Swapping side chains on a minibinder for a bacterial Rep protein

The starting design is a 92-residue minibinder that lies against the bacterial protein Rep. None of the binders here has been made or tested, so structures and binding effects alike are predictions.

Target sequence: MVVDYPSSRWLFLTLTVRNCEIGELGTVLTAMNAAFKRMEKRKELSPVQGWIRATEVTRGKDGSAHPHFHCLLMVQPSWFKGKNYVKHERWVELWRDCLRVNYEPNIDIR

Starting design: QTPEAPIAKAFARMLPAAYPKWKSAQVYRDDGDFLRFILYFKLDNGRIVIIEASWRINDDDDDDDDEKPSKKDLAKAQAFLEAARKLWEKLQ

In silico complex, binder last:
């Protein structure tokens, strides 16, 4: 869905972490917020003019929590054609590095 | 972080029309040139949804400096509000 703001495009991005116990959820959400702030400041994201982020927590059958960030990033149109285009593999690396985890988190891009 | 900044006030007035089911909201201008809002929902199925946004604002230099948000800042705020509404619809 394209919102009418001239000279800007939108990227939809879902960032996840591994399921956690409910008692850990506050700590995990805090870490995700900090990671997102670190990622927001990376040079690859300099064409991002702003963002909307929805935090959603779903439950696994075992009672665990699965937190997600669903993001819409407003980007300059040149993002998609320039040397700064970020492919899926690079998004995984960025998010992993910003989370400071040793596993590869799931990322969805549309 | 002043909720009385003209753009923050204007944006706060737009929120009820866009989010009739929200439980609480904060709208403020942070330390830099960014406007931020946070909305909190708790859904009946046990899901918790929090919507946040941040974008650069440029409301200097229009006529009446601090009393009115610029037309550009209002258009950008409306674009982000519409994006947030679409995201909310997607998550329901």

The binder's third strand pairs with a target strand, its I50, E52 and S54 making backbone hydrogen bonds to target T55, R53 and W51. Alongside, the binder's third helix lays F80, A83, A84 and L87 over a largely hydrophobic patch that includes target W10, F12 and I52. Each variant is built from the running best, initially this design, and compared with it.

The first variant swaps K to G at position 76, where the third-helix lysine rests against target Y5 and M74. The swap is computed to be unfavorable. Glycine keeps neither contact, and binder A84 loses target I52. Removing the side chain probably costs packing, and glycine's flexibility may also loosen the helix.

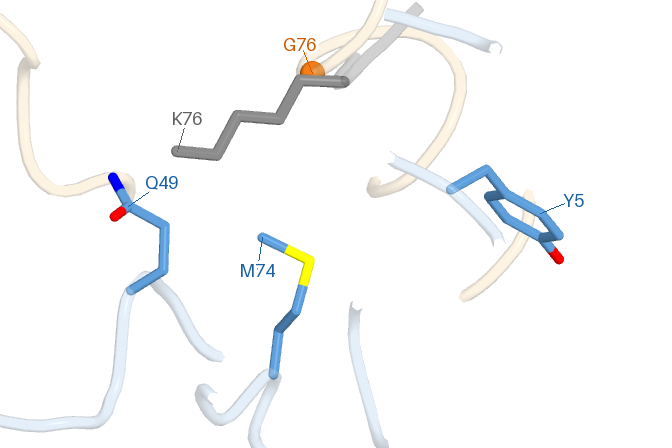
K to G at position 76 near target Y5, Q49 and M74, with the old side chain gray, the new one orange and target residues blue. The close-ups each come from a single predicted structure, whose polar contacts are dashed; a bond that most other predictions lack is treated as absent in the text.

The next variant combines R to K at position 56, F to N at position 80 and K to L at position 86. R56 and K86 only graze the target, while F80 nestles among target W10, G50, W51, I52 and M74. The set is computed to be strongly unfavorable, and no reliable bound arrangement emerges. A small polar amide seems a poor substitute for a ring in hydrophobic surroundings, though the other swaps may contribute.

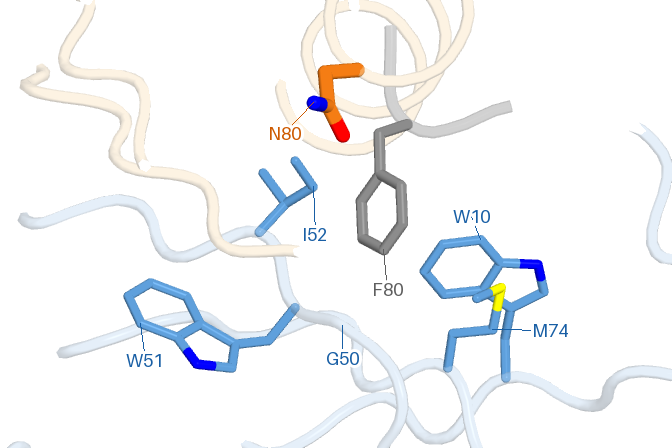
F to N at position 80, with target W10, G50, W51, I52 and M74.

R to K at position 13, which has no lasting target contact, comes with F to L at position 80, in that same cluster. This pair is computed to be very unfavorable, again leaving the binder's placement uncertain. Leucine is hydrophobic but smaller and not flat, so shape may matter here as well as greasiness.

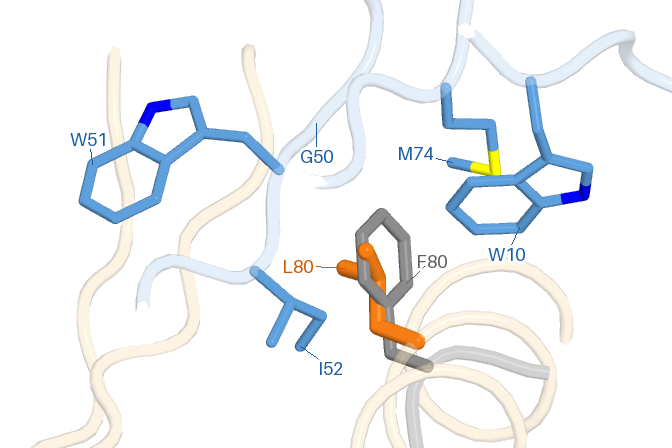
F to L at position 80, among target W10, G50, W51, I52 and M74.

Another variant makes I to N at position 48, K to W at position 76 and E to F at position 82. The old residues brush target T55, lie against Y5 and M74, and touch V3, respectively. Together the swaps are computed to be highly unfavorable, with no dependable model of the complex. Bulky rings might crowd the interface, or asparagine might weaken the binder's strand.

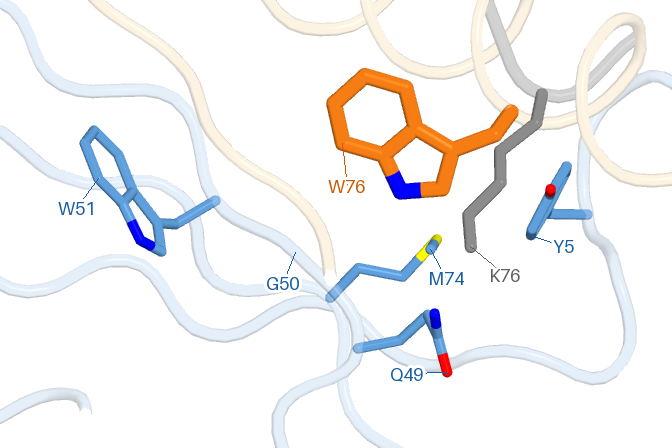
K to W at position 76, near target Y5, W51 and M74.

E to F at position 52 is paired with K to P at position 90. Binder E52 touches target W51 and forms a salt bridge with R53, while K90 sits near the like-charged target R110. The pair is computed to be about neutral. F52 keeps the backbone hydrogen bond and leans on W51 and R53, and P90 makes no steady contact. The salt bridge may be dispensable, or its loss may be offset by new packing and reduced repulsion.

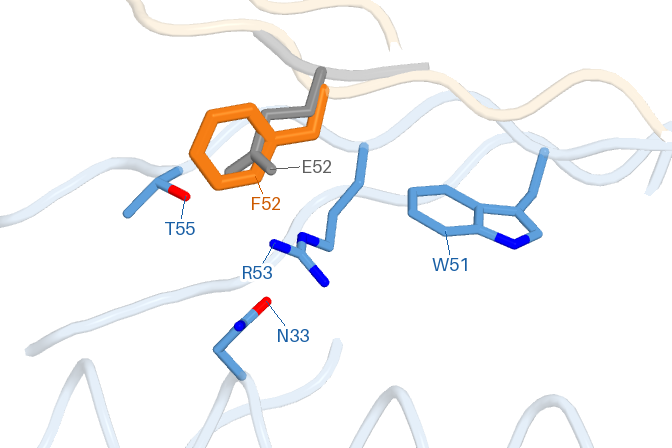
E to F at position 52, beside target W51, R53 and T55.

Next come F to W at position 37 and I to F at position 51, strand residues that touch target I52 and A54, respectively. The computed effect is essentially neutral. W37 still meets I52, and F51 reaches both I52 and A54, but binder E52 and A84 give up packing contacts. Larger rings apparently fit without a net benefit.

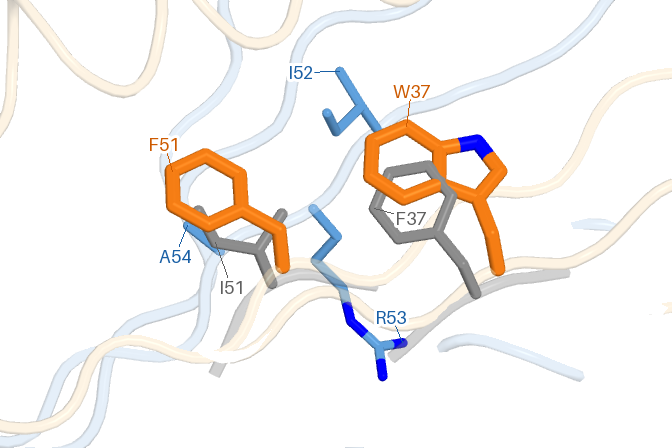
I to F at position 51 and F to W at position 37, with target I52, R53 and A54.

A to L at position 53 changes a third-strand residue whose methyl group meets target I52. On its own, this swap is computed to be unfavorable, and the binder can no longer be placed with confidence. There is probably too little room for leucine beside the paired strands.

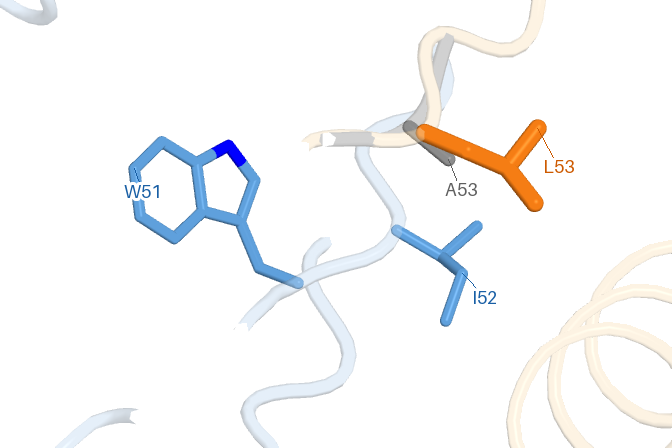
A to L at position 53, next to target W51 and I52.

The following variant makes S to A at position 54, W to Y at position 55 and A to H at position 75. Binder S54 pairs with and rests against target W51, W55 skims Q49 and G50, and A75 skims Y5. The combination is computed to be favorable and becomes the running best.

A54 preserves the contacts with W51, Y55 lies against Q49 and hydrogen bonds to target Y5, and H75 has no stable partner. The binder also shifts, bringing its F11 to target H70, its M14 to target A54 and its D30 into a salt bridge with target K37. Tyrosine's new hydrogen bond is a plausible help, but no swap can be credited individually.

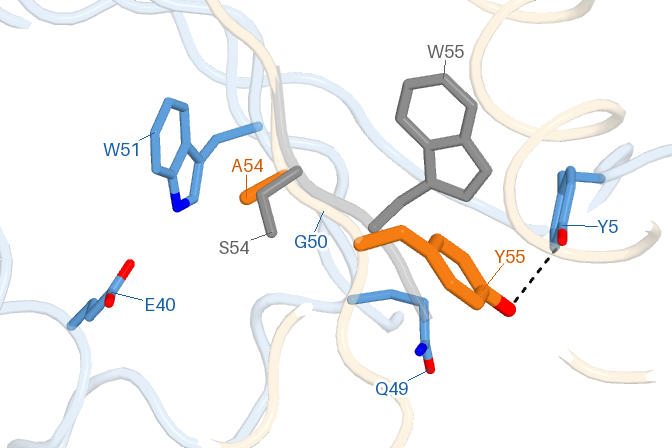
S to A at position 54 and W to Y at position 55, with target Y5, Q49, G50 and W51.

On this new background, I to T at position 50 joins I to Y at position 51 and A to W at position 84. The old residues pair with target T55, touch A54, and touch W10 and I52, respectively. They are replaced at a computed effect close to neutral. T50 loses the backbone bond, Y51 adds target I52, and W84 retains I52 but not W10. Gains and losses may roughly cancel.

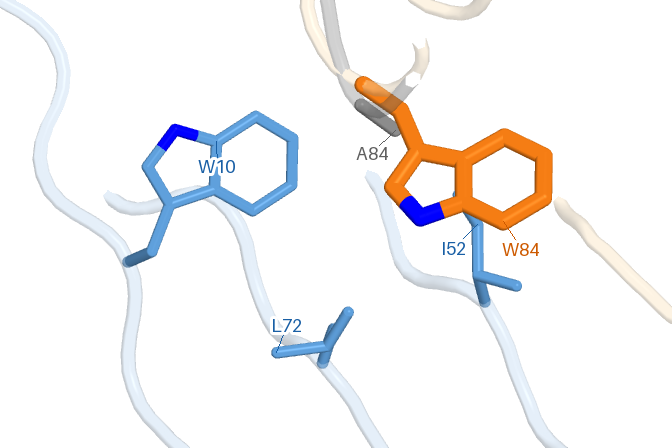
A to W at position 84, near target W10, I52 and L72.

A further variant has I to L at position 7, A to K at position 84 and L to M at position 87. Binder I7 touches target F12 and D108, A84 touches W10 and I52, and L87 touches W10, F12 and L72. The result is computed to be strongly unfavorable. Both L7 and M87 lose F12, while K84 brings a charge against W10 and I52. Uncovering F12 or placing charge on a hydrophobic surface could each be costly.

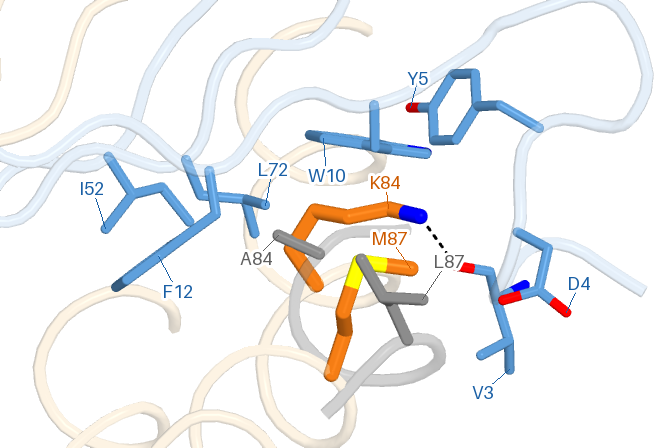
A to K at position 84 and L to M at position 87, with target W10, F12, I52 and L72.

P to G at position 6, which has no regular target partner, accompanies A to E at position 54, which pairs with target W51. These swaps are computed to be very unfavorable, and the complex cannot be modelled reliably. A long acidic side chain may sit poorly against W51 and near target E40, although the glycine could also matter.

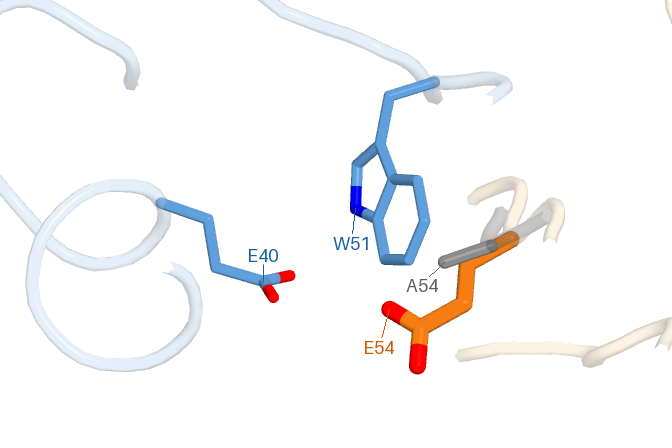
A to E at position 54, near target E40 and W51.

Then R to E at position 36 is tried with A to S at position 54 and F to M at position 80. Binder R36 forms a salt bridge with target E40 and lies near K37, A54 meets W51, and F80 fills its cluster, which now includes target Y5. The outcome is computed to be highly unfavorable, with no trustworthy placement. Serine merely restores the starting residue, so the likelier causes are an acid facing E40 and the loss of the ring.

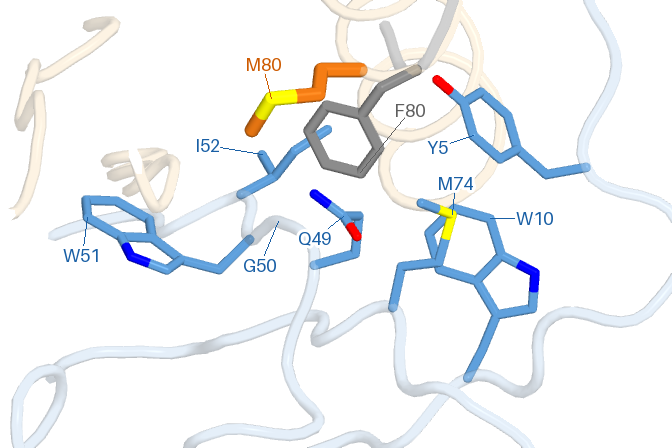
F to M at position 80, with the variant laid onto the earlier design's pose, among target Y5, W10, W51, I52 and M74.

P to T at position 6 and A to Q at position 8 alter first-helix residues without lasting target contacts. The pair is computed to be roughly neutral. The binder shifts, and T6 reaches target I22 while Q8 stays free. Binder W88 gains target F12 and H70 as F11 and M14 lose their partners, which looks like an even exchange.

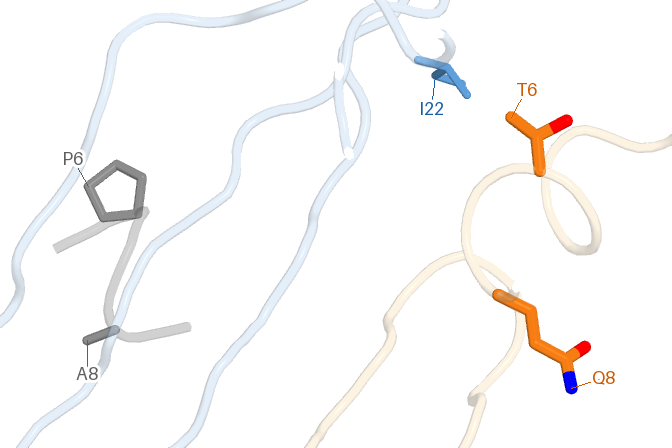
P to T at position 6 and A to Q at position 8, with the old binder laid onto the new pose, near target I22.

K to P at position 71 changes a third-helix residue that does not engage the target. It is computed to make little difference. Proline also stays clear, and binder I48 loses target V57. Proline often disrupts helices, but this peripheral position seems to tolerate it.

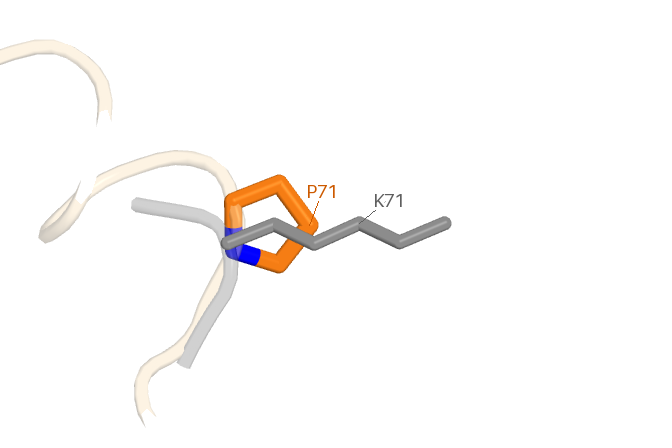
K to P at position 71, with no target residue close enough to be drawn.

R to T at position 56 replaces an arginine that, in the running best, hydrogen bonds to the backbone of target L45 and V48, and both pairs with and lies against Q49. This lone swap is computed to be strongly unfavorable. Threonine only grazes Q49, and the binder shifts, losing several contacts elsewhere. Arginine's length and its hydrogen-bonding tip probably fasten this end of the strand to the target loop.

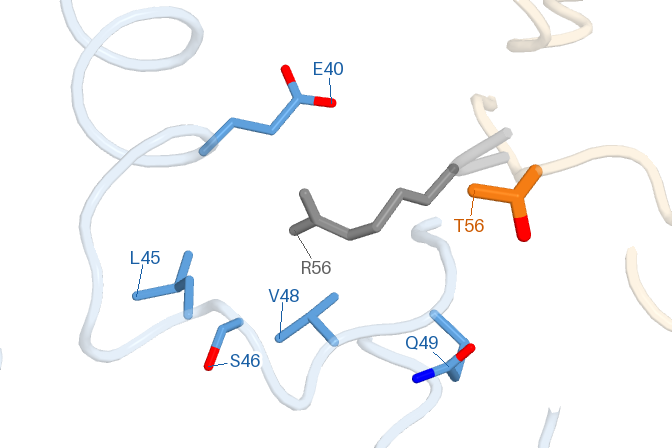
R to T at position 56, with target L45, S46, V48 and Q49.

E to K at position 52 comes with K to Y at position 90. Binder E52 has its backbone bond and salt bridge with target R53, while K90 now has no steady contact. The pair is computed to be favorable and is carried forward as the running best.

K52 keeps the backbone bond despite facing a like charge, and Y90 settles against target F12. The binder shifts so that its L87 meets target I52 and A54, while its F11, M14 and D30 lose their earlier partners. The new aromatic contact and repacked helix may outweigh the lost salt bridge, though neither swap is tested alone.

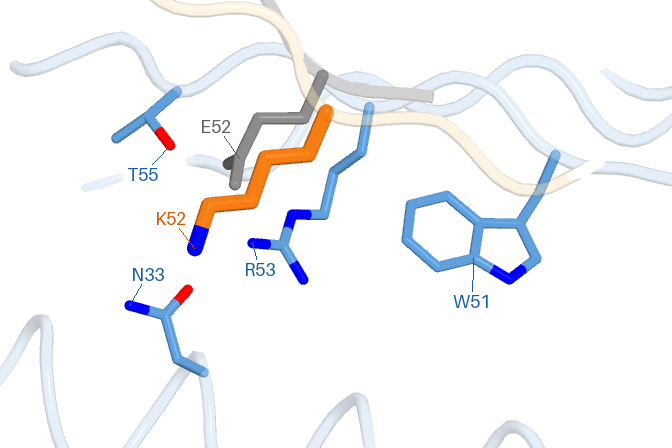
E to K at position 52, beside target W51, R53 and T55.

The next swaps are A to I at position 53, which touches target I52, and A to M at position 79, which brushes target W10. Jointly they are computed to be unfavorable. I53 keeps its partner and M79 reaches target Y5 and M74, but binder F80 trades target W51 for W10. As with leucine, extra bulk at position 53 may disturb the fit, and methionine may share the blame.

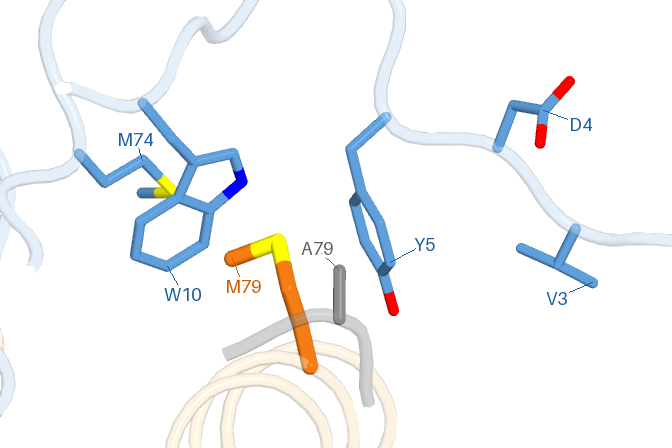
A to M at position 79, near target Y5, W10 and M74.

F to A at position 34 goes with L to V at position 87. Binder F34 lightly touches target E40, and L87 lies against target I52, R53 and A54. This variant is computed to be unfavorable. The binder shifts, A34 loses contact, V87 meets target W10 and L72 instead, and binder Y90 leaves F12. Valine is shorter and less suited to helices, so it may not hold the same packing, though the missing ring could also count.

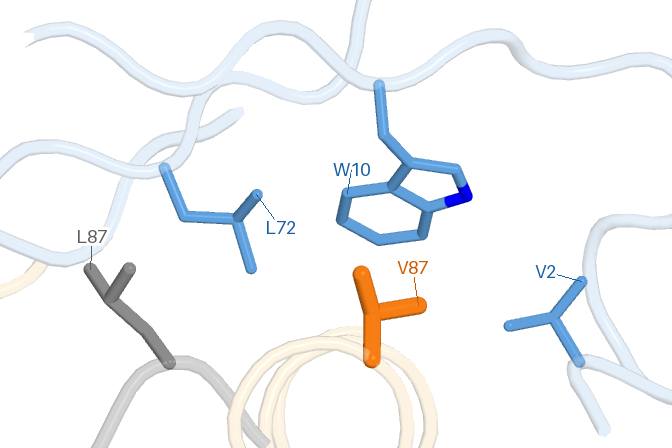
L to V at position 87, with the old binder laid onto the new pose, near target V2, W10 and L72.

K to E at position 68 reverses a charge in a binder loop with no persistent target contact. The swap is computed to be favorable and becomes the running best. E68 makes no steady contact either, and binder R56 and K76 stop resting against target Q49, so the contacts do not explain the gain.

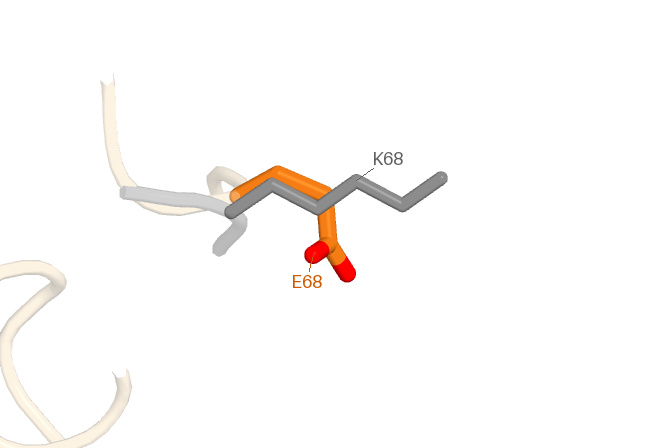
K to E at position 68, with no target residue near enough to be shown.

This is the best design overall, computed to be far more favorable than the start, with a confidently predicted interface. It carries K52, A54, Y55, E68, H75 and Y90.

Final design: QTPEAPIAKAFARMLPAAYPKWKSAQVYRDDGDFLRFILYFKLDNGRIVIIKAAYRINDDDDDDDDEEPSKKDLHKAQAFLEAARKLWEYLQ

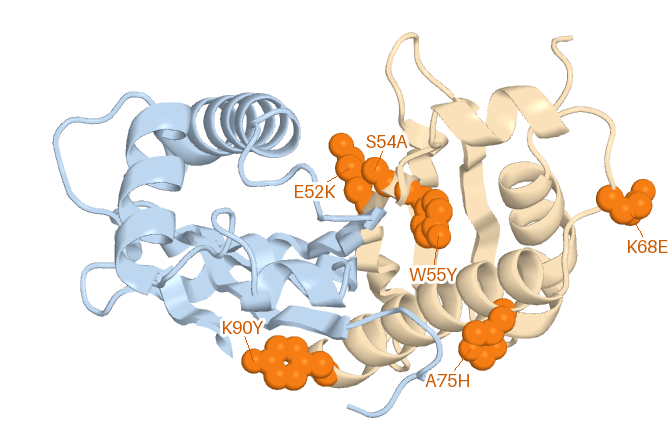
The whole final complex, with the target pale blue, the binder pale orange and side chains that differ from the start as orange spheres.

Against this target, the predictions favor a binder strand paired with target W51 and R53 through the backbone of positions 54 and 52. Position 52 accepts quite different side chains, whereas binder positions 53 and 54 do best small. Tyrosine at 55 lies against target Q49 and M74 in the final model, and arginine at 56 reaches the backbone of target L45, V48 and Q49. Arginine at binder position 36 complements target E40.

On the helix, the predictions favor phenylalanine at 80 over target G50, W51 and I52, leucine at 87 over F12, I52 and A54, and tyrosine at 90 against F12 and H70, with alanines at 83 and 84 completing the hydrophobic face. Single swaps argue against shortening binder R56, enlarging A53 or putting glycine at 76. Combined swaps suggest, less firmly, avoiding replacement of binder F80 or L87, acids at 36 or 54, and lysine at 84.